Nanobody designs against a BolA family transcriptional regulator

The target was a BolA family transcriptional regulator from Candidatus Woesearchaeota.

Target sequence: MMELFEKIKTKIESTLCDSFVEVRNERSQHVGHSAGGAHVGIKVIYEGFKDKTIVEQHQMIYRILKDEMKTEIHSLQIETKVN

Starting nanobody, numbered sequentially along the chain: EVQLVESGGGLVQAGGSLRLSCAASGRTFSNYQMGWFRQAPGKERTFVARIIFDDDFTYYADSVKGRFTISRDNAKNTVYLQMNSLKPEDTAIYYCAAVEITGSFDDIEYWGQGTQVTVSS

Backbone model:
């Protein structure tokens, strides 16, 4: 779990230079979801989001984490800010 | 508001194939993550497959990897589930699901009414 979170933070920060990244565990209370993989929340503050739509900003994060989404991440909640 | 309508369910022999479709109406389809869930009799609804943007961002439950393929056609506002090598344990009601790309797949925003798939041995 902590190794995964450090991996996520490092991948985003190394791709998005001068970004600020927080990674947290997200627990879902939704009945009917099967367990498996991590539930991850990510906050990214990055000047490069300027002039991008919120969908484009989220797409940038999903592209960085494409491999982790296949096996290690069950769900991902993303918050993006320009700041 | 988004409405989701599934089709393509039916009765099929084990080893056979079916293709499910989910037509979406309303808002811009490309801004949504799409997926399929299923519910077997007496069991909880479980994840089957999801597609975020395109074929490069497709994800599957372990039980269906290599047999099922999710795809989408944004021009037709339709998501598909190609189901090959079907097994009796695939018998379930299959539900189409949608959530905005900015949302979480843990908190599905829209559900279809479901389509029955029955796999006989």
């Amino acid at each position: 779990m902590m190794e995964l979170f450090e991996k996520i933070k490092t991948k985003i920060e190394s791709t998005l230079c001068d970004s600020f990244v927080e990674v947290r565990n997200e627990r879902s209370q939704h009945v009917g979801h099967s367990a498996g993989g991590a539930h991850v929340g990510i906050k990214v503050i990055y000047e490069g989001f300027k002039d991008k739509t919120i969908v484009e900003q989220h797409q940038m994060i999903y592209r960085i984490l494409k491999d982790e989404m296949k096996t290690e991440i069950h769900s991902l909640q993303i918050e993006t800010k320009v700041n | 508001e988004v409405q989701l309508v599934e089709s393509g369910g039916g009765l099929v022999q084990a080893g056979g194939s079916l293709r499910l479709s989910c037509a979406a109406s309303g808002r811009t389809f490309s801004n949504y993550q799409m997926g399929w869930f299923r519910q077997a009799p007496g069991k909880e609804r479980t994840f089957v497959a999801r597609i975020i943007f395109d074929d490069d961002f497709t994800y599957y439950a372990d039980s269906v990897k290599g047999r099922f393929t999710i795809s989408r056609d944004n021009a037709k506002n339709t998501v598909y589930l190609q189901m090959n090598s079907l097994k009796p344990e695939d018998t379930a009601i299959y539900y189409c699901a949608a959530v905005e790309i900015t949302g979480s797949f843990d908190d599905i925003e829209y559900w279809g009414q479901g389509t029955q798939v029955t796999v006989s041995s």

All structures and binding effects described here came from computation, not measurement.

Design 1. With Ile52Arg in the nanobody's CDR2 and Asp107Pro in CDR3, predicted affinity fell sharply. Ile52 had packed against target Tyr62, while Asp107 only grazed target His30. No reliable binding pose emerged. A charge at a hydrophobic contact or a stiffened backbone could each have been responsible.

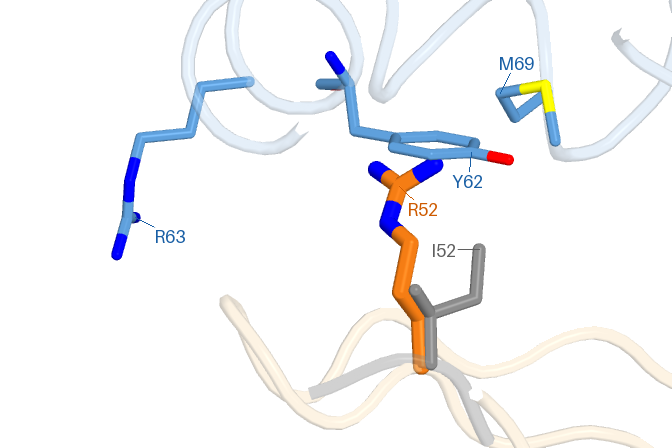
Ile52Arg overlaid on the earlier pose near target Tyr62, Arg63 and Met69, with the old side chain gray, the new one orange and target residues blue. Dashes in these pictures mark polar contacts in a single prediction; some don't hold up in repeat predictions, and the text doesn't count them.

Design 2. Gln33Tyr in CDR1, with Phe53Trp and Phe57Leu in CDR2, left predicted affinity about level. Tyr33 gained hydrogen bonds to target Tyr62 and the Leu76 backbone, and Trp53 preserved the packing on target Gln59 and Tyr62. The smaller Leu57 kept target Lys66 but lost Tyr62 and Arg63. Gains and losses may have cancelled, and the starting sequence remained the working design.

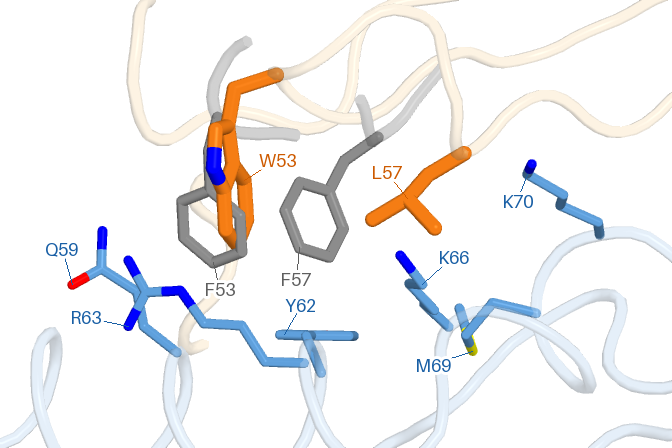
Phe57Leu and Phe53Trp with target Gln59, Tyr62, Arg63 and Lys66.

Design 3. Predicted affinity fell with Phe53Asn alone. The phenylalanine had rested on Gln59 and Tyr62 of a target helix, and the variant could not be placed with confidence. A short, polar amide was probably a poor substitute for that broad ring.

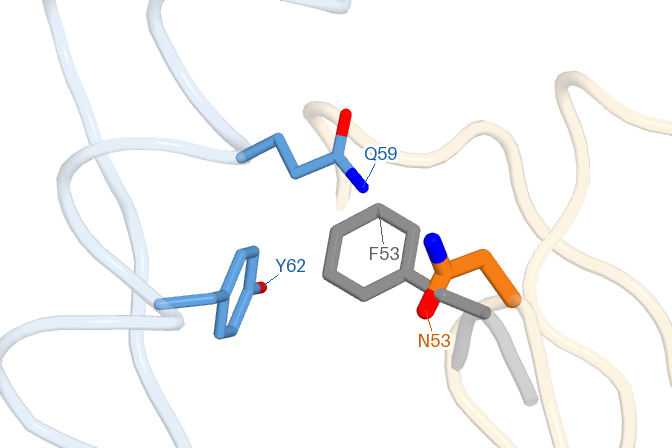
Phe53Asn overlaid on the earlier pose beside target Gln59 and Tyr62.

Design 4. Ser30Arg in CDR1 and Gly103Pro in CDR3 brought a large fall in predicted affinity. Ser30 had made no lasting contact, and Gly103 only brushed target Tyr62, Leu76 and Gln77. The pose became uncertain. Proline may have forbidden a loop shape that glycine allowed, though the arginine could also have contributed.

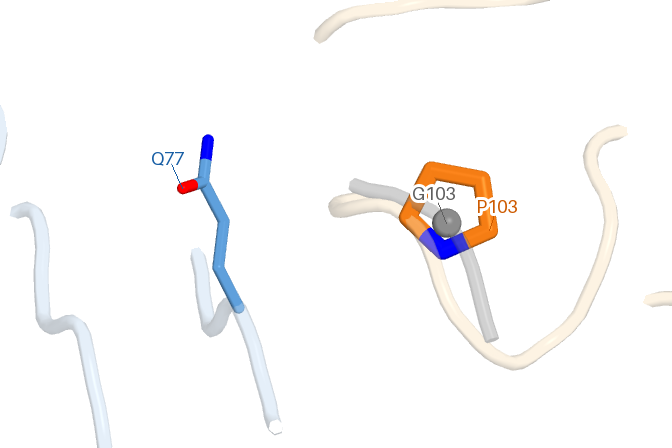
Gly103Pro near target Gln77.

Design 5. After Asp56Ser in CDR2 and Asp106Gln in CDR3, predicted affinity held roughly steady. Position 56 went from slight contact to a backbone hydrogen bond with target Lys66. Gln106 packed on target Ser75, giving up the aspartate's hydrogen bonds to target His33, His39 and Ser75. Those bonds were perhaps dispensable, or their loss was offset. Neither replacement was kept.

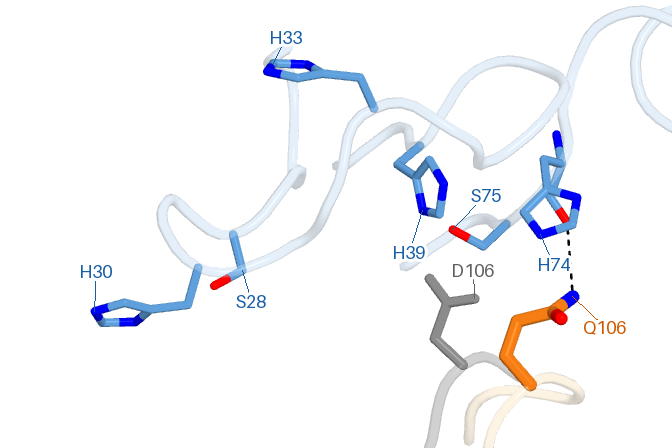
Asp106Gln with target His33, His39 and Ser75.

Design 6. Three CDR2 replacements, Phe53Leu, Asp56Gly and Phe57Met, made predicted affinity fall steeply. They removed both rings lying against the target helix from Gln59 to Lys66, and no convincing pose remained. Thinner packing or a looser loop might explain this.

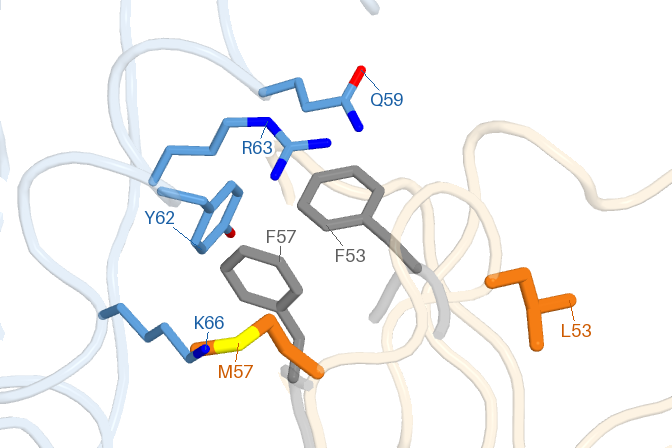
Phe57Met and Phe53Leu overlaid on the earlier pose by target Gln59, Tyr62, Arg63 and Lys66.

Design 7. Predicted affinity fell a long way with Phe57Lys and Asp107Ser, and the pose was unresolved. Phe57 had covered target Tyr62, Arg63 and Lys66, so lysine put a positive charge beside basic residues. Repulsion was plausible, but the effect of replacing the peripheral Asp107 was not separated out.

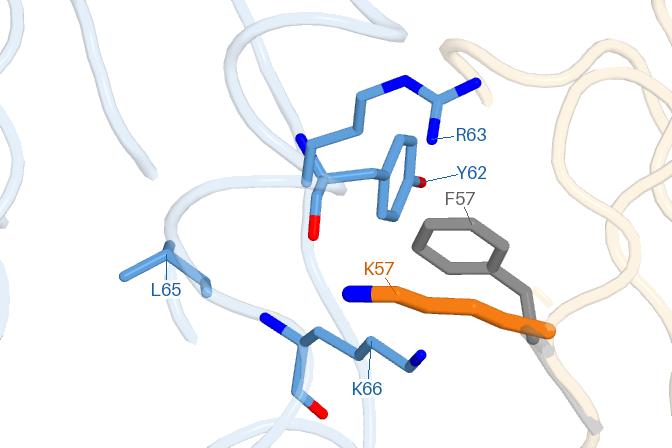
Phe57Lys overlaid on the earlier pose near target Tyr62, Arg63 and Lys66.

Design 8. With Asn31Ser in CDR1 and Phe57Met, predicted affinity rose. Ser31 packed on target Val55, which asparagine had only skimmed. Flexible, nonpolar Met57 retained target Tyr62 and Lys66 while releasing Arg63. The nanobody's Gln33 also gained a hydrogen bond to Tyr62, and its Ile101 packed there. Neither replacement could be credited alone, and both entered the working design.

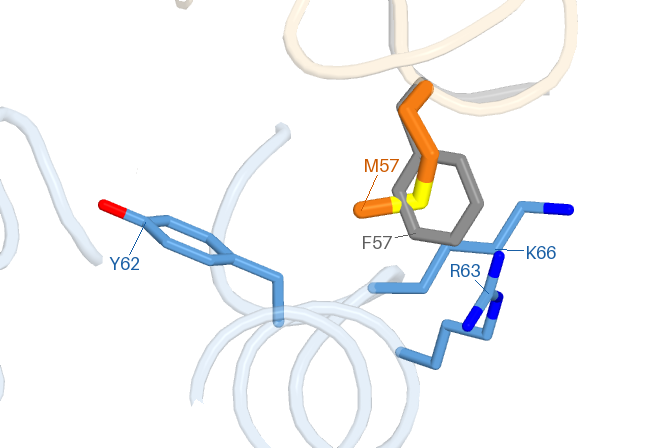
Phe57Met with target Tyr62, Arg63 and Lys66.

Design 9. Combining Phe53Asn and Met57Tyr with Ile101Tyr in CDR3 produced a steep fall in predicted affinity. Ile101 had packed on target Val55 and Tyr62, where a bulkier ring might not fit. With no trustworthy pose, and Asn53 already unfavorable alone, the role of either tyrosine stayed unclear.

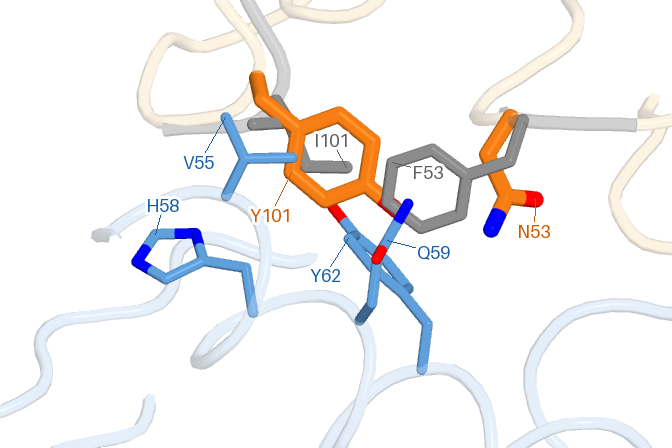
Ile101Tyr and Phe53Asn with target Val55, His58, Gln59 and Tyr62.

Design 10. Gln33Met alone made predicted affinity rise sharply. Methionine gave up the glutamine's hydrogen bond to target Tyr62 and hardly touched that residue, so its own contacts did not explain the gain. The pose shifted, however. The nanobody's framework Phe47 now packed on target Ala35 and His74, and its Arg50 gained a hydrogen bond to the target Met69 backbone, though some packing by binder Tyr59 and Ile101 was lost. The benefit may have come from this reseating. Met33 joined the working design.

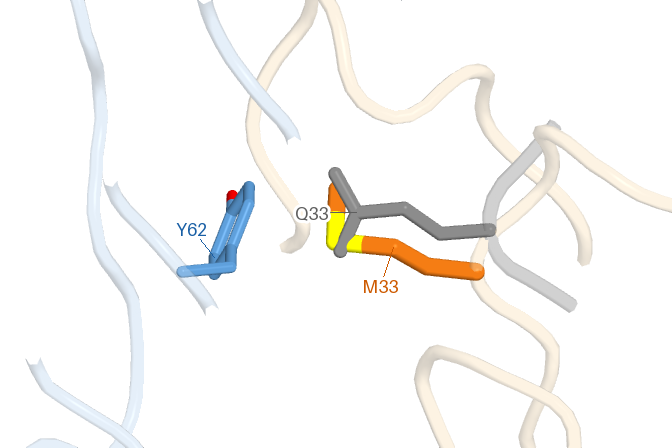
Gln33Met beside target Tyr62.

Design 11. Predicted affinity fell heavily with Arg50Pro in CDR2 plus Thr102Val and Phe105Leu in CDR3. Arg50 had hydrogen-bonded to the backbone of target Met69, Ile73 and His74, which proline could not do. Thr102 had packed on target Ile54, Val55 and His58, while Phe105 was marginal. No dependable pose emerged, and losing the arginine was a likely, though unisolated, cause.

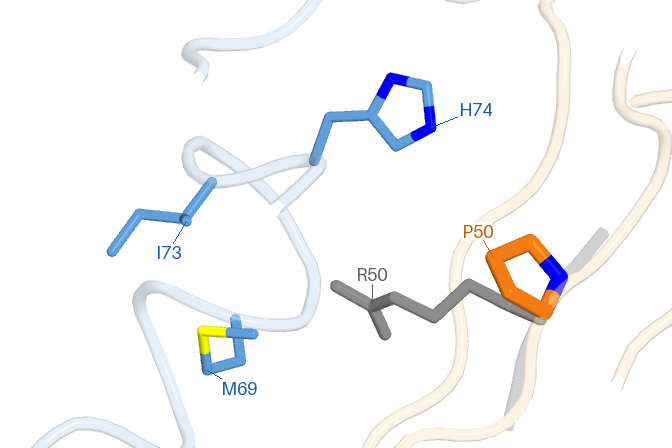
Arg50Pro overlaid on the earlier pose near target Met69, Ile73 and His74.

Design 12. Arg50Ser, paired with Ser104His in CDR3, caused a large fall in predicted affinity. The pose was again uncertain. Serine was probably too short to reach the target backbone as arginine had, although histidine might also have crowded target Gln77, where Ser104 had packed.

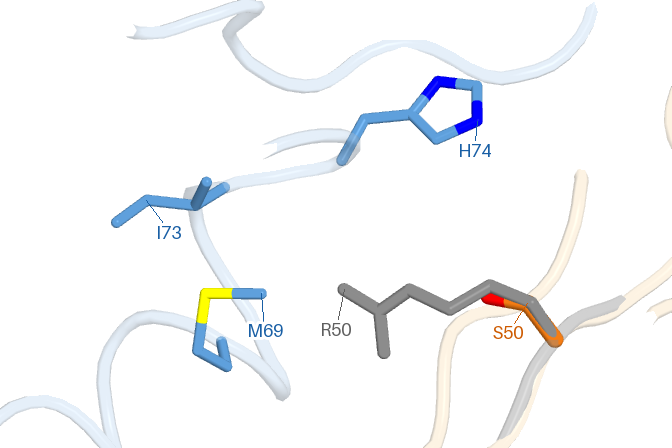
Arg50Ser overlaid on the earlier pose near target Met69, Ile73 and His74.

Design 13. Ser31Leu left predicted affinity essentially unchanged. Ser31 by now only brushed target Val55, and leucine made similarly faint contact with Val55 and Gln59. Extra hydrophobic bulk seemed to offer little at this edge, and it was not kept.

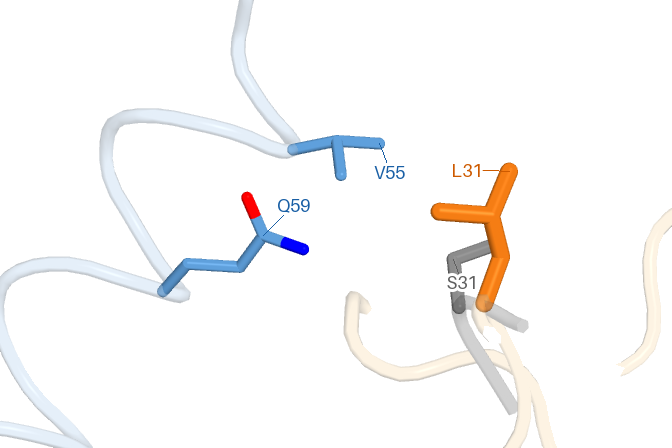
Ser31Leu near target Val55 and Gln59.

Design 14. Predicted affinity rose with Ser31Asn, Phe53Tyr and Met57Phe. Asn31 stayed peripheral, and Tyr53 maintained the packing on target Gln59 and Tyr62. Phe57 added target Arg63 to methionine's contacts with Tyr62, Lys66 and Met69. Nearby, binder Asp55 gained a backbone hydrogen bond to target Lys70, and binder Asp56 packed on Lys66. Fuller coverage of the helix may have helped, but no replacement was isolated. All three entered the working design, undoing those of design 8.

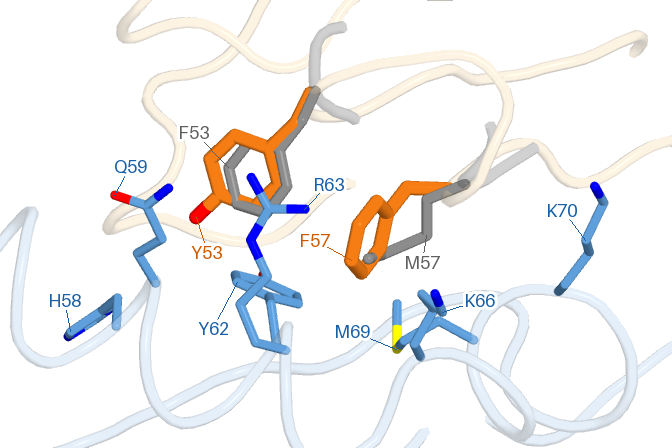
Met57Phe and Phe53Tyr with target Gln59, Tyr62, Arg63, Lys66 and Met69.

Design 15. With Tyr53Ala, predicted affinity fell. Alanine could not sustain the packing on target Gln59 and Tyr62, and binder Asp55 lost its bond to target Lys70. As with asparagine earlier, this suggested that position 53 needed a large packing surface.

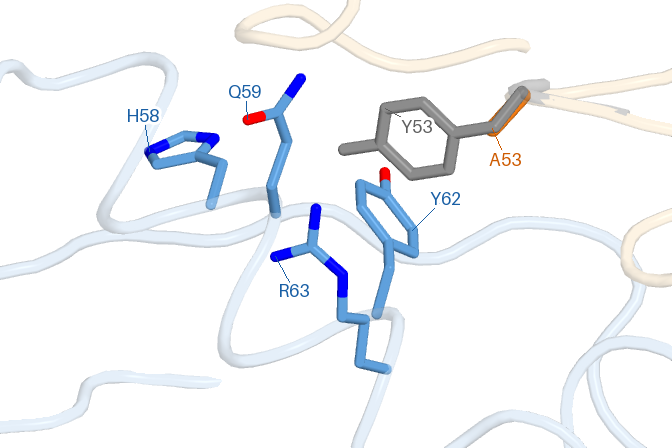
Tyr53Ala with target His58, Gln59, Tyr62 and Arg63.

Design 16. Asp55Thr and Asp56Lys in CDR2 led to a fall in predicted affinity. Thr55 lost the backbone hydrogen bond to target Lys70. Lys56 still packed on target Lys66, but like charges replaced a salt bridge. Together they probably made the loop a poorer match for this basic patch.

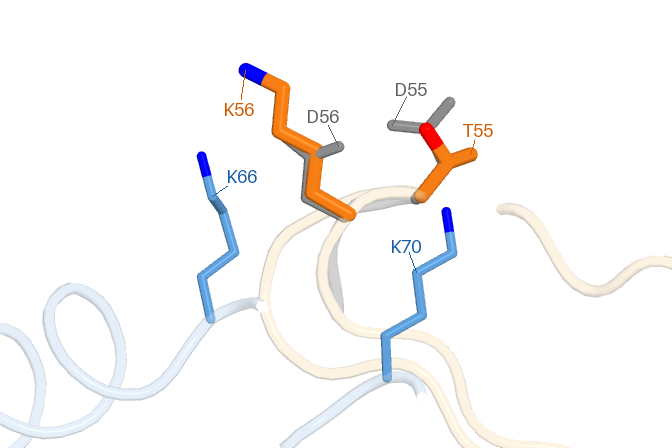
Asp56Lys and Asp55Thr with target Lys66 and Lys70.

Design 14 was the best overall, with a confidently modelled interface and predicted affinity far above the start. It differed from the starting nanobody only by Gln33Met and Phe53Tyr.

Final sequence: EVQLVESGGGLVQAGGSLRLSCAASGRTFSNYMMGWFRQAPGKERTFVARIIYDDDFTYYADSVKGRFTISRDNAKNTVYLQMNSLKPEDTAIYYCAAVEITGSFDDIEYWGQGTQVTVSS

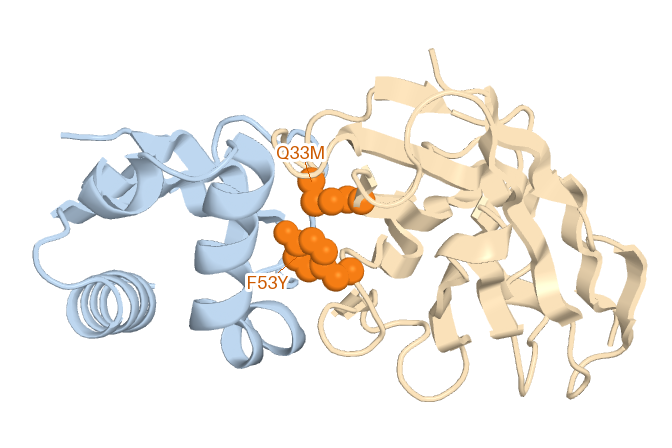
The final complex, with the target pale blue, the nanobody pale orange and side chains differing from the start as orange spheres.

The predictions favored covering the target helix around Tyr62 with Ile52, an aromatic residue at binder position 53, and phenylalanine or methionine at 57. They favored methionine over glutamine at 33, despite its slight contact, and retained Arg50 to reach the target's backbone at Met69, Ile73 and His74. Binder Asp55 and Asp56 suited the target's lysines, while Phe47 and Tyr59 packed near target His74. In CDR3, Ile101 and Thr102 covered the area around target Val55, and polar Ser104 and Asp106 met the target's strands.

The clearest thing to avoid was a small side chain at 53. On the weaker evidence of combined replacements, the predictions also disfavored removing Arg50, adding positive charge at 52, 56 or 57, and putting proline into CDR3.